# Fitting an antibody to a molybdopterin synthase subunit

A site that mixes charged and greasy side chains poses a chemical problem: a binder must cover the hydrocarbon without stranding the charges away from water. On the molybdopterin synthase sulfur carrier subunit from Chloroflexota, glutamates sit among nonpolar residues in a helical region, beside a strand and loop bearing arginines.

Target: MASPSSFNARPPADTLADTLVDITVELFGTARIACDRHDVVLRVPSSSTLAEVTKILSEACPELVGKAIAEDTSGLMKSYTLNLNGTAFVSGLAEQRLELREGDTLLLFSSQAGG

Starting antibody Fv: VH: EVQLVESGGGLVQPGGSLRLSCAASGFTFSVYDMNWVRQAPGKGLEWVGEIKAKRKGYTTHYAESVKGRFTISRDDSKNSLYLQMNSLKTEDTAVYYCARATRPGDSYYYIGPTFDPWGQGTTVTVSS VL: DIVMTQTPLSLSVTPGQPASISCKSSQSLLNSFGYTALNWVLQKPGQSPQRLIYEVSNRFSGVPDRFSGSGSGTDFTLKISRVEAEDVGVYYCMQSLERYTFGQGTKLEIK

Predicted complex (target, then binder):
């Protein structure tokens, strides 16, 4: 469960903080068109799984569901890929932890379906 | 264009039932949380309840004033939202609006949704 | 439940003069990520409600800059620096921290 509403939220003054980082998801191709924007900034736990990030992204842009994001939000649709910082493709495994850092960029690419 | 159009309002006696519909167009209905909001004559807005999008399991929540009497449902194949109202009371007399939960533009997702668009409303009168 | 209380409930203003509407919540609207879930909604005569301001002070596209919101915690204010005839209607504050709750509304009229 990667939705912010599902966390036991930890106000800075009263609880031990989980490390939240701001990351940017850059949107390309049909994902950019679906969201009508170039990117989305997400605040996520640094140890988020792929499924948790796609769930949070689906709240920021619901139009990605069923297009770039799987219907159950557990990962990407098969024709889409993520790249971390332009250097590493993310595995498609929903439970892979991403080890995110403040300012990381996830590049969301669509590959056009063969017709 | 993004539109919501309510229908099904009318006159009903206390204790009766009525079902409202809201037809959606211009957006991917199945991915948005949807809401009912009502407004009694000469009074303010009152949130009635919500139904979450398909990916959230269609979970519903209701205002205490209608809990147990009203049921919200949706049919994504028909782009339609419904409000089933049972055991109606005179205080349920109102204009009923459907509204889409929409997050503001380029803001962080932690800024919660507001309502946009709203339908034009349908009038329910509960009178003996 | 979070209770939202608006004052005044009715306001009659000479065109060109300022207007100020207060909204108080029964508990803080600050969420755990530092955002305050307070919004303003306008319902013009004979129309459906429309969004005005989100997260205390951010105007939606098309909202004139004479509208400004402020506040924190439990106390919030909507100001109109110079009221115009098109501003008539009922103004609602709305919390979006725990589902949704509206204030009672403030009816703005022109003298």
């Amino acid at each position: 469960m990667a939705s912010p509403s599902s966390f036991n939220a930890r106000p800075p003054a009263d609880t031990l903080a989980d490390t939240l980082v701001d990351i940017t998801v850059e949107l390309f191709g049909t994902a950019r068109i679906a969201c009508d924007r170039h990117d989305v900034v997400l605040r996520v736990p640094s140890s988020s799984t792929l499924a948790e990030v796609t769930k949070i992204l689906s709240e920021a842009c619901p139009e990605l569901v069923g297009k770039a994001i799987a219907e159950d939000t557990s990962g990407l649709m098969k024709s889409y890929t993520l790249n971390l910082n332009g250097t590493a493709f993310v595995s498609g495994l929903a439970e892979q932890r991403l080890e995110l850092r403040e300012g990381d960029t996830l590049l969301l690419f669509s590959s056009q379906a063969g017709g | 264009e993004v539109q919501l159009v309510e229908s099904g309002g009318g006159l009903v006696q206390p204790g009766g039932s009525l079902r409202l519909s809201c037809a959606a167009s211009g957006f991917t209905f199945s991915v948005y949380d949807m809401n009912w909001v009502r407004q009694a004559p000469g009074k303010g807005l009152e949130w009635v309840g919500e139904i979450k999008a398909k990916r959230k399991g269609y979970t519903t929540h209701y205002a205490e004033s209608v809990k147990g009497r009203f049921t919200i449902s949706r049919d994504d194949s028909k782009n339609s939202l419904y409000l089933q109202m049972n055991s109606l009371k005179t205080e349920d007399t109102a204009v009923y609006y459907c509204a889409r939960a929409t997050r503001p533009g380029d803001s962080y997702y932690y800024i919660g949704p507001t309502f946009d668009p709203w339908g034009q409303g349908t009038t329910v009168t509960v009178s003996s | 439940d979070i209770v939202m209380t608006q004052t005044p409930l009715s306001l009659s203003v000479t065109p060109g003069q300022p207007a100020s509407i207060s909204c108080k919540s029964s508990q803080s609207l600050l969420n755990s990520f530092g955002y305050t879930a307070l919004n303003w909604v306008l319902q013009k005569p004979g129309q459906s409600p429309q969004r005005l301001i989100y997260e205390v002070s951010n105007r939606f596209s098309g909202v004139p800059d004479r509208f400004s919101g402020s506040g924190s915690g439990t106390d919030f204010t909507l100001k109109i620096s110079r009221v115009e005839a098109e501003d008539v209607g009922v103004y609602y504050c709305m919390q979006s921290l725990e589902r949704y709750t509206f204030g009672q509304g403030t009816k703005l009229e022109i003298k």

Numbering is sequential along each chain, and binder residues are marked heavy-chain or light-chain. All structures and outcomes came from computation, with nothing measured experimentally.

## The charged contacts

The first trial, heavy-chain Asp106Ala, was predicted to improve binding and became the incumbent. This CDR-H3 aspartate had formed a salt bridge with target Arg37. Alanine instead rested against target Val41, which heavy-chain Tyr108 ceased to pack against. The salt bridge may not have repaid the cost of stripping water from its charges.

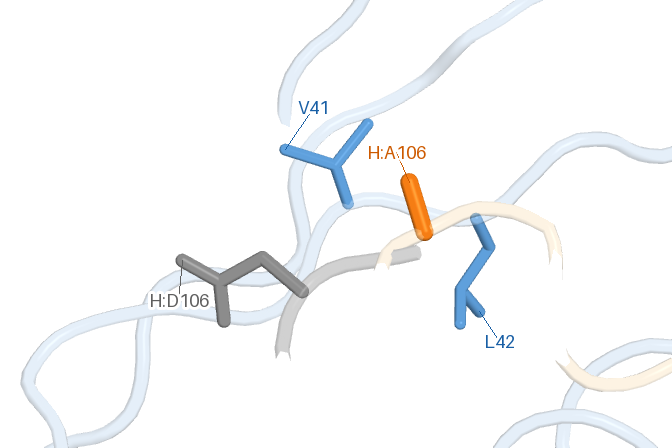
Heavy-chain Asp106Ala near target Val41 and Leu42, with the old binder laid onto the new pose, the old side chain gray, the new orange and target residues blue. Dashes in these pictures mark polar contacts in a single prediction; the discussion ignores those that don't recur across predictions.

Heavy-chain Tyr32Arg + Arg55Ile + Arg103Pro scored far below the incumbent. Both original arginines had paired with target Glu59, while the tyrosine had covered target Pro62 and hydrogen-bonded to Glu63. No reliable pose emerged, perhaps because both glutamates lost partners at once.

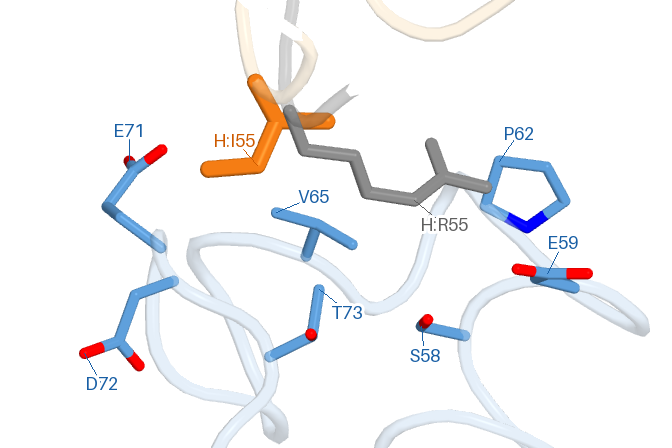
Heavy-chain Arg55Ile near target Glu59, Val65 and Thr73.

With heavy-chain Arg103Pro + Ser107Leu + light-chain Tyr35Asp, predicted affinity rose, and all three edits were kept. Proline exchanged the salt bridge to target Glu59 for nonpolar contact with Ala60 and Pro62. Leucine reached target Val41, where serine had lacked a steady partner, and heavy-chain Tyr110 gained contact with target Ile56. The light-chain edit gave up a hydrogen bond to target Arg43. Added packing plausibly outweighed the polar losses, and the proline alone seemed unlikely to explain the preceding result.

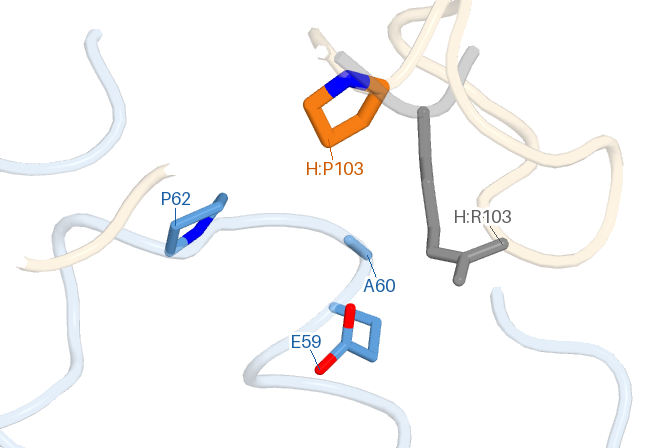
Heavy-chain Arg103Pro beside target Glu59, Ala60 and Pro62.

## Aromatic residues against the helical region

Heavy-chain Tyr109Phe scored about level with the incumbent and was not adopted. Phenylalanine retained the contacts with target Ile56 and Glu59 and added Leu42 and Ala60. The hydroxyl therefore appeared dispensable, although the wider contact brought no evident benefit.

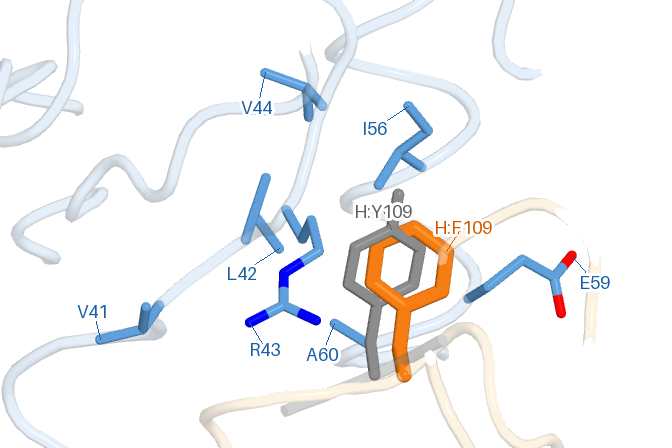
Heavy-chain Tyr109Phe among target Leu42, Ile56, Glu59 and Ala60.

After heavy-chain Phe27Ile + Tyr32Ser + Leu107Ile, the modelled interface deteriorated sharply, leaving no dependable pose. The phenylalanine had only grazed target Glu63, and the leucine had leaned on target Val41. Serine was probably too short to reproduce the tyrosine's hold on target Pro62 and Glu63, though this trial did not isolate that loss.

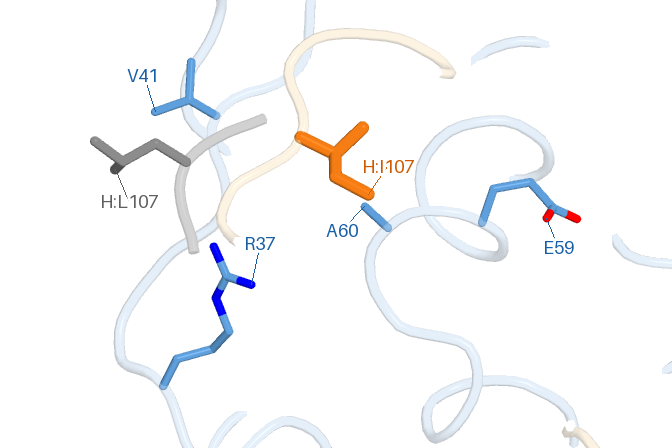
Heavy-chain Leu107Ile, overlaid on the earlier pose, near target Arg37 and Val41.

Heavy-chain Thr28His + Ala106Tyr + Tyr110Trp was predicted to impair binding. Histidine preserved a backbone hydrogen bond to target Glu63 but lost the one from threonine's side chain. In a shifted pose, the new tyrosine lay against target Arg37 and Val41, while tryptophan lost the contact with target Ile56. Larger rings thus gained contact in one place and surrendered it elsewhere.

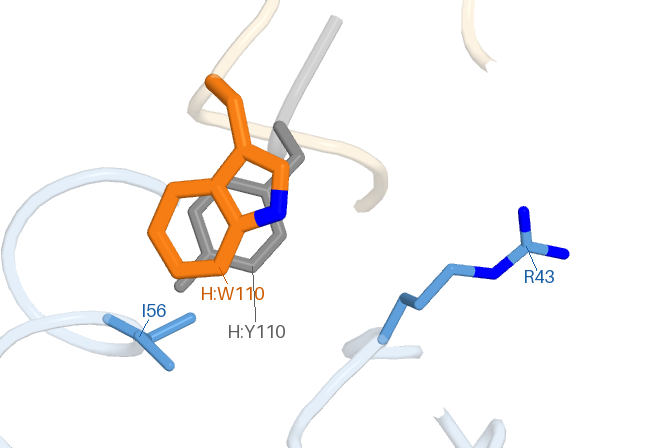
Heavy-chain Tyr110Trp with target Arg43 and Ile56.

## Side-chain size across the heavy-chain loops

Heavy-chain Val31Tyr + Gly105Asp + Tyr109Leu made predicted affinity fall steeply. Valine had fitted against target Pro62 and Val65, glycine's backbone had hydrogen-bonded to target Arg37, and tyrosine had covered target Ile56 and Glu59. The variant could not be placed reliably, so crowding at the two small residues and loss of the ring both remained possible causes.

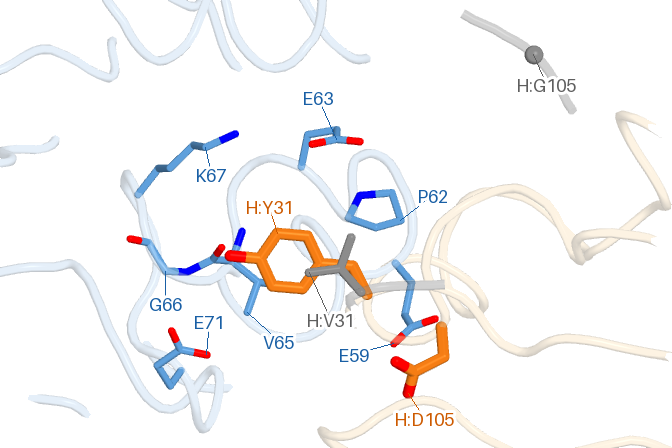
Heavy-chain Val31Tyr and Gly105Asp, overlaid on the earlier pose, with target Glu59, Pro62, Glu63 and Val65.

Heavy-chain Ala106Val + Tyr109Asn + light-chain Ser96Thr also scored far below the incumbent, with its pose unresolved. The alanine had only brushed the target, and the serine had made no lasting contact. Suspicion therefore fell on asparagine, a small polar substitute for a ring that had lain against target Ile56.

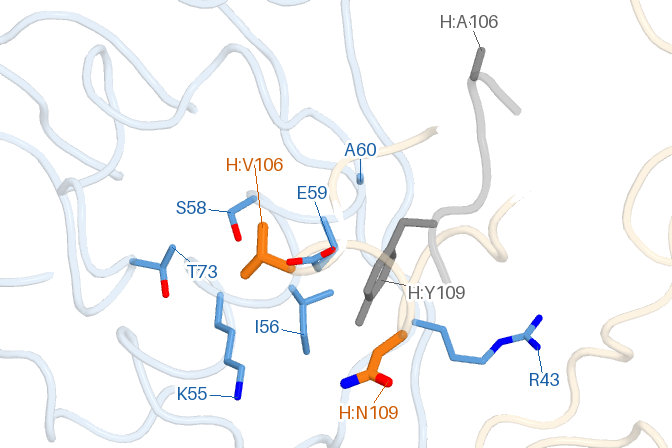
Heavy-chain Tyr109Asn and Ala106Val, overlaid on the earlier pose, with target Arg43, Ile56 and Glu59.

Heavy-chain Val31Ile + Lys56Glu + Gly105Leu was predicted to impair binding severely and gave no trustworthy pose. Lysine had formed a salt bridge with target Glu59, so glutamate probably turned attraction into repulsion. The other edits added bulk where the binder had met target Pro62, Val65 and Arg37.

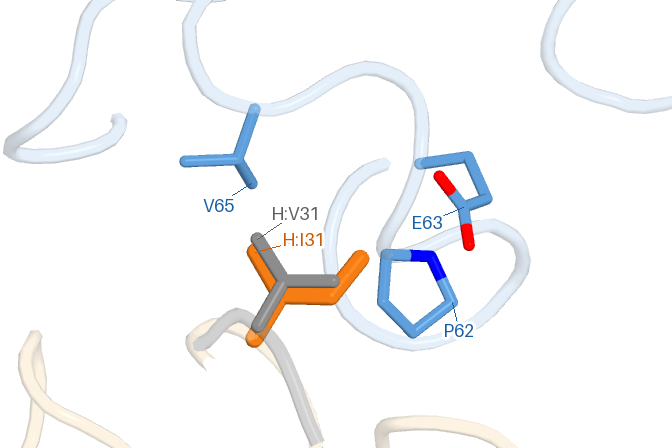
Heavy-chain Val31Ile, overlaid on the earlier pose, beside target Pro62, Glu63 and Val65.

With heavy-chain Phe27Tyr + Val31Phe + Tyr108Val, the modelled interface deteriorated greatly, and the new contacts were uncertain. Heavy-chain Phe27 had lain at the fringe of target Glu63, and heavy-chain Tyr108 at the fringe of target Val41 and Arg43. Only the original valine had packed closely, suggesting that a ring fitted poorly against target Pro62 and Val65.

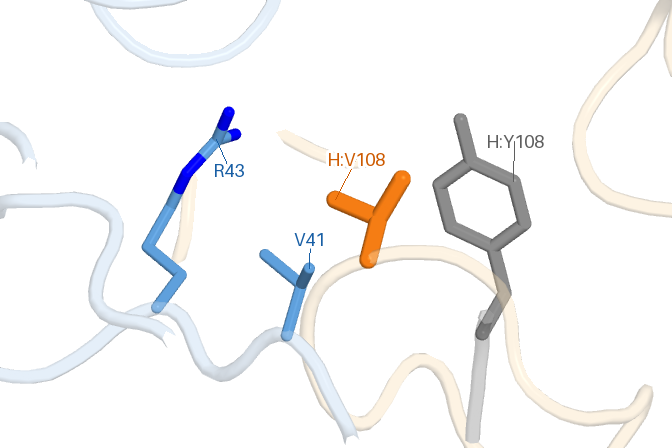
Heavy-chain Tyr108Val beside target Val41 and Arg43.

## CDR-H3 between helix and strand

Heavy-chain Tyr32Pro + Pro103Ser + Tyr108Ser scored far below the incumbent and yielded no credible pose. The first two edits removed rings that had both met target Pro62, along with a hydrogen bond to target Glu63. These losses probably mattered more than the glancing strand contact of heavy-chain Tyr108.

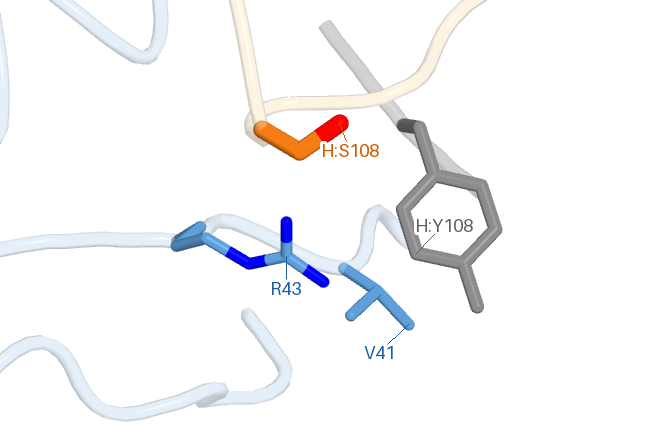
Heavy-chain Tyr108Ser, overlaid on the earlier pose, beside target Val41 and Arg43.

For heavy-chain Pro103Ile + Leu107Ala + Tyr108Glu, predicted affinity again fell sharply. Proline had touched target Ala60 and Pro62, and leucine target Val41. Removing proline may have loosened the loop, and glutamate brought a charge near nonpolar surface, but the pose was unsettled and the causes inseparable.

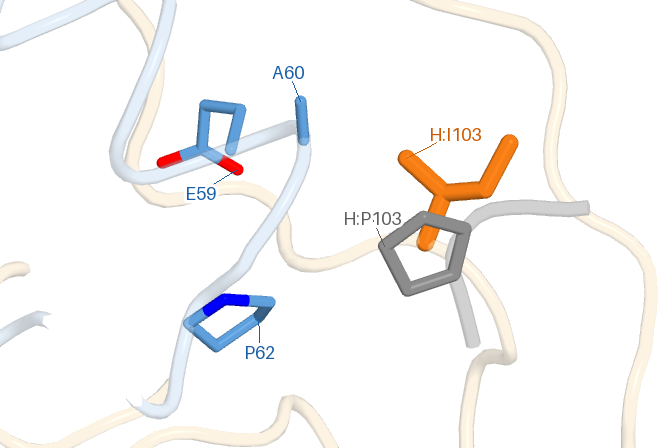
Heavy-chain Pro103Ile, overlaid on the earlier pose, near target Glu59, Ala60 and Pro62.

The single edit heavy-chain Gly105Ser was predicted to impair binding greatly. Serine could in principle have kept glycine's backbone hydrogen bond to target Arg37, yet no reliable pose remained. The loop probably needed glycine's backbone angles or lacked room for a side chain. Either would also fit the earlier aspartate and leucine variants, weakening the case against their companion edits.

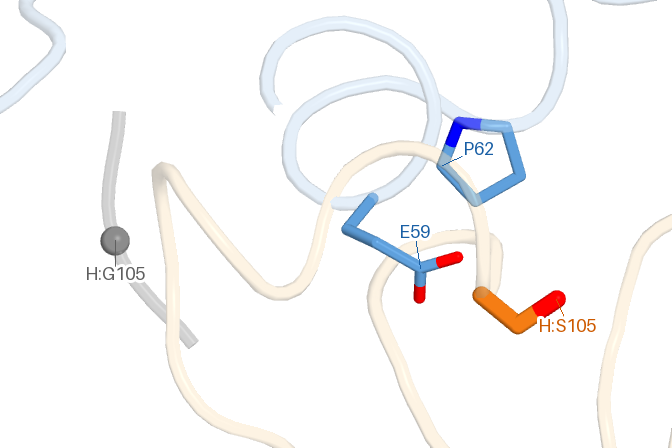
Heavy-chain Gly105Ser, overlaid on the earlier pose, with target Glu59 and Pro62.

With heavy-chain Leu107Ala + Tyr108Ile + light-chain Phe33Tyr, the modelled interface improved, and this variant became the incumbent. The pose shifted, and isoleucine formed a backbone-to-backbone hydrogen bond with target Arg43. Alanine only skimmed target Val41, while the light-chain ring stayed on target Leu20. Isoleucine's preference for an extended backbone may have helped it pair with the strand. However, valine shares that preference and had appeared there in a poor combination, so no edit earned sole credit.

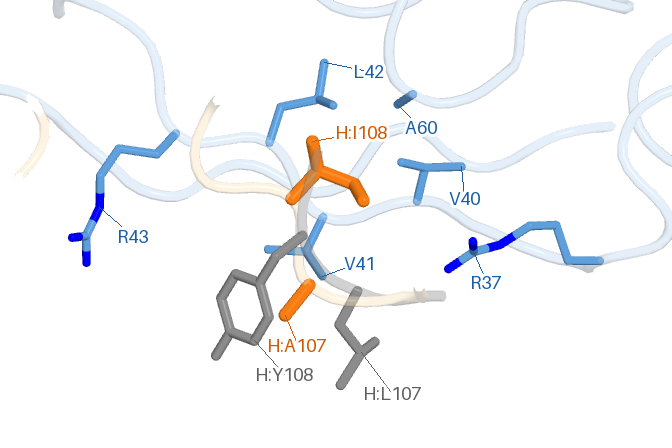
Heavy-chain Tyr108Ile and Leu107Ala near target Val41, Leu42 and Arg43.

## The whole interface

That last variant was the best overall and scored far above the start, with a moderately confident predicted interface. It carried heavy-chain Arg103Pro + Asp106Ala + Ser107Ala + Tyr108Ile and light-chain Phe33Tyr + Tyr35Asp.

Final design: VH: EVQLVESGGGLVQPGGSLRLSCAASGFTFSVYDMNWVRQAPGKGLEWVGEIKAKRKGYTTHYAESVKGRFTISRDDSKNSLYLQMNSLKTEDTAVYYCARATPPGAAIYYIGPTFDPWGQGTTVTVSS VL: DIVMTQTPLSLSVTPGQPASISCKSSQSLLNSYGDTALNWVLQKPGQSPQRLIYEVSNRFSGVPDRFSGSGSGTDFTLKISRVEAEDVGVYYCMQSLERYTFGQGTKLEIK

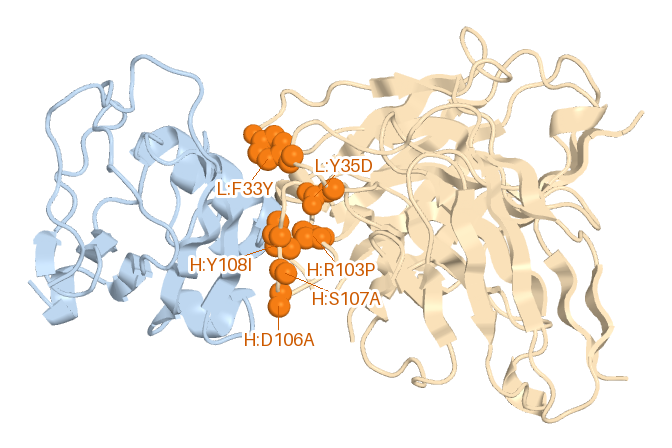
The final complex, with the target pale blue, the binder pale orange and side chains differing from the start as orange spheres.

Around the helical region, the predictions favored keeping heavy-chain Thr28 and Tyr32 as hydrogen-bond partners for target Glu63, and positive heavy-chain Arg55 and Lys56 beside target Glu59. Compact, nonpolar heavy-chain Val31 and Pro103 suited target Pro62.

Further along CDR-H3, they favored glycine at 105 facing target Arg37, alanine over aspartate at 106, and isoleucine at 108 with its backbone bonded to target Arg43. Tyrosine or phenylalanine served at heavy-chain 109, while heavy-chain Tyr110 and an aromatic light-chain residue 33 covered target Ile56 and Leu20, respectively.

The clearest thing to avoid was a side chain at heavy-chain 105. Combined edits also argued, less directly, against enlarging heavy-chain Val31, removing the aromatic rings at heavy-chain 32 or 109, and placing negative charge beside target Glu59.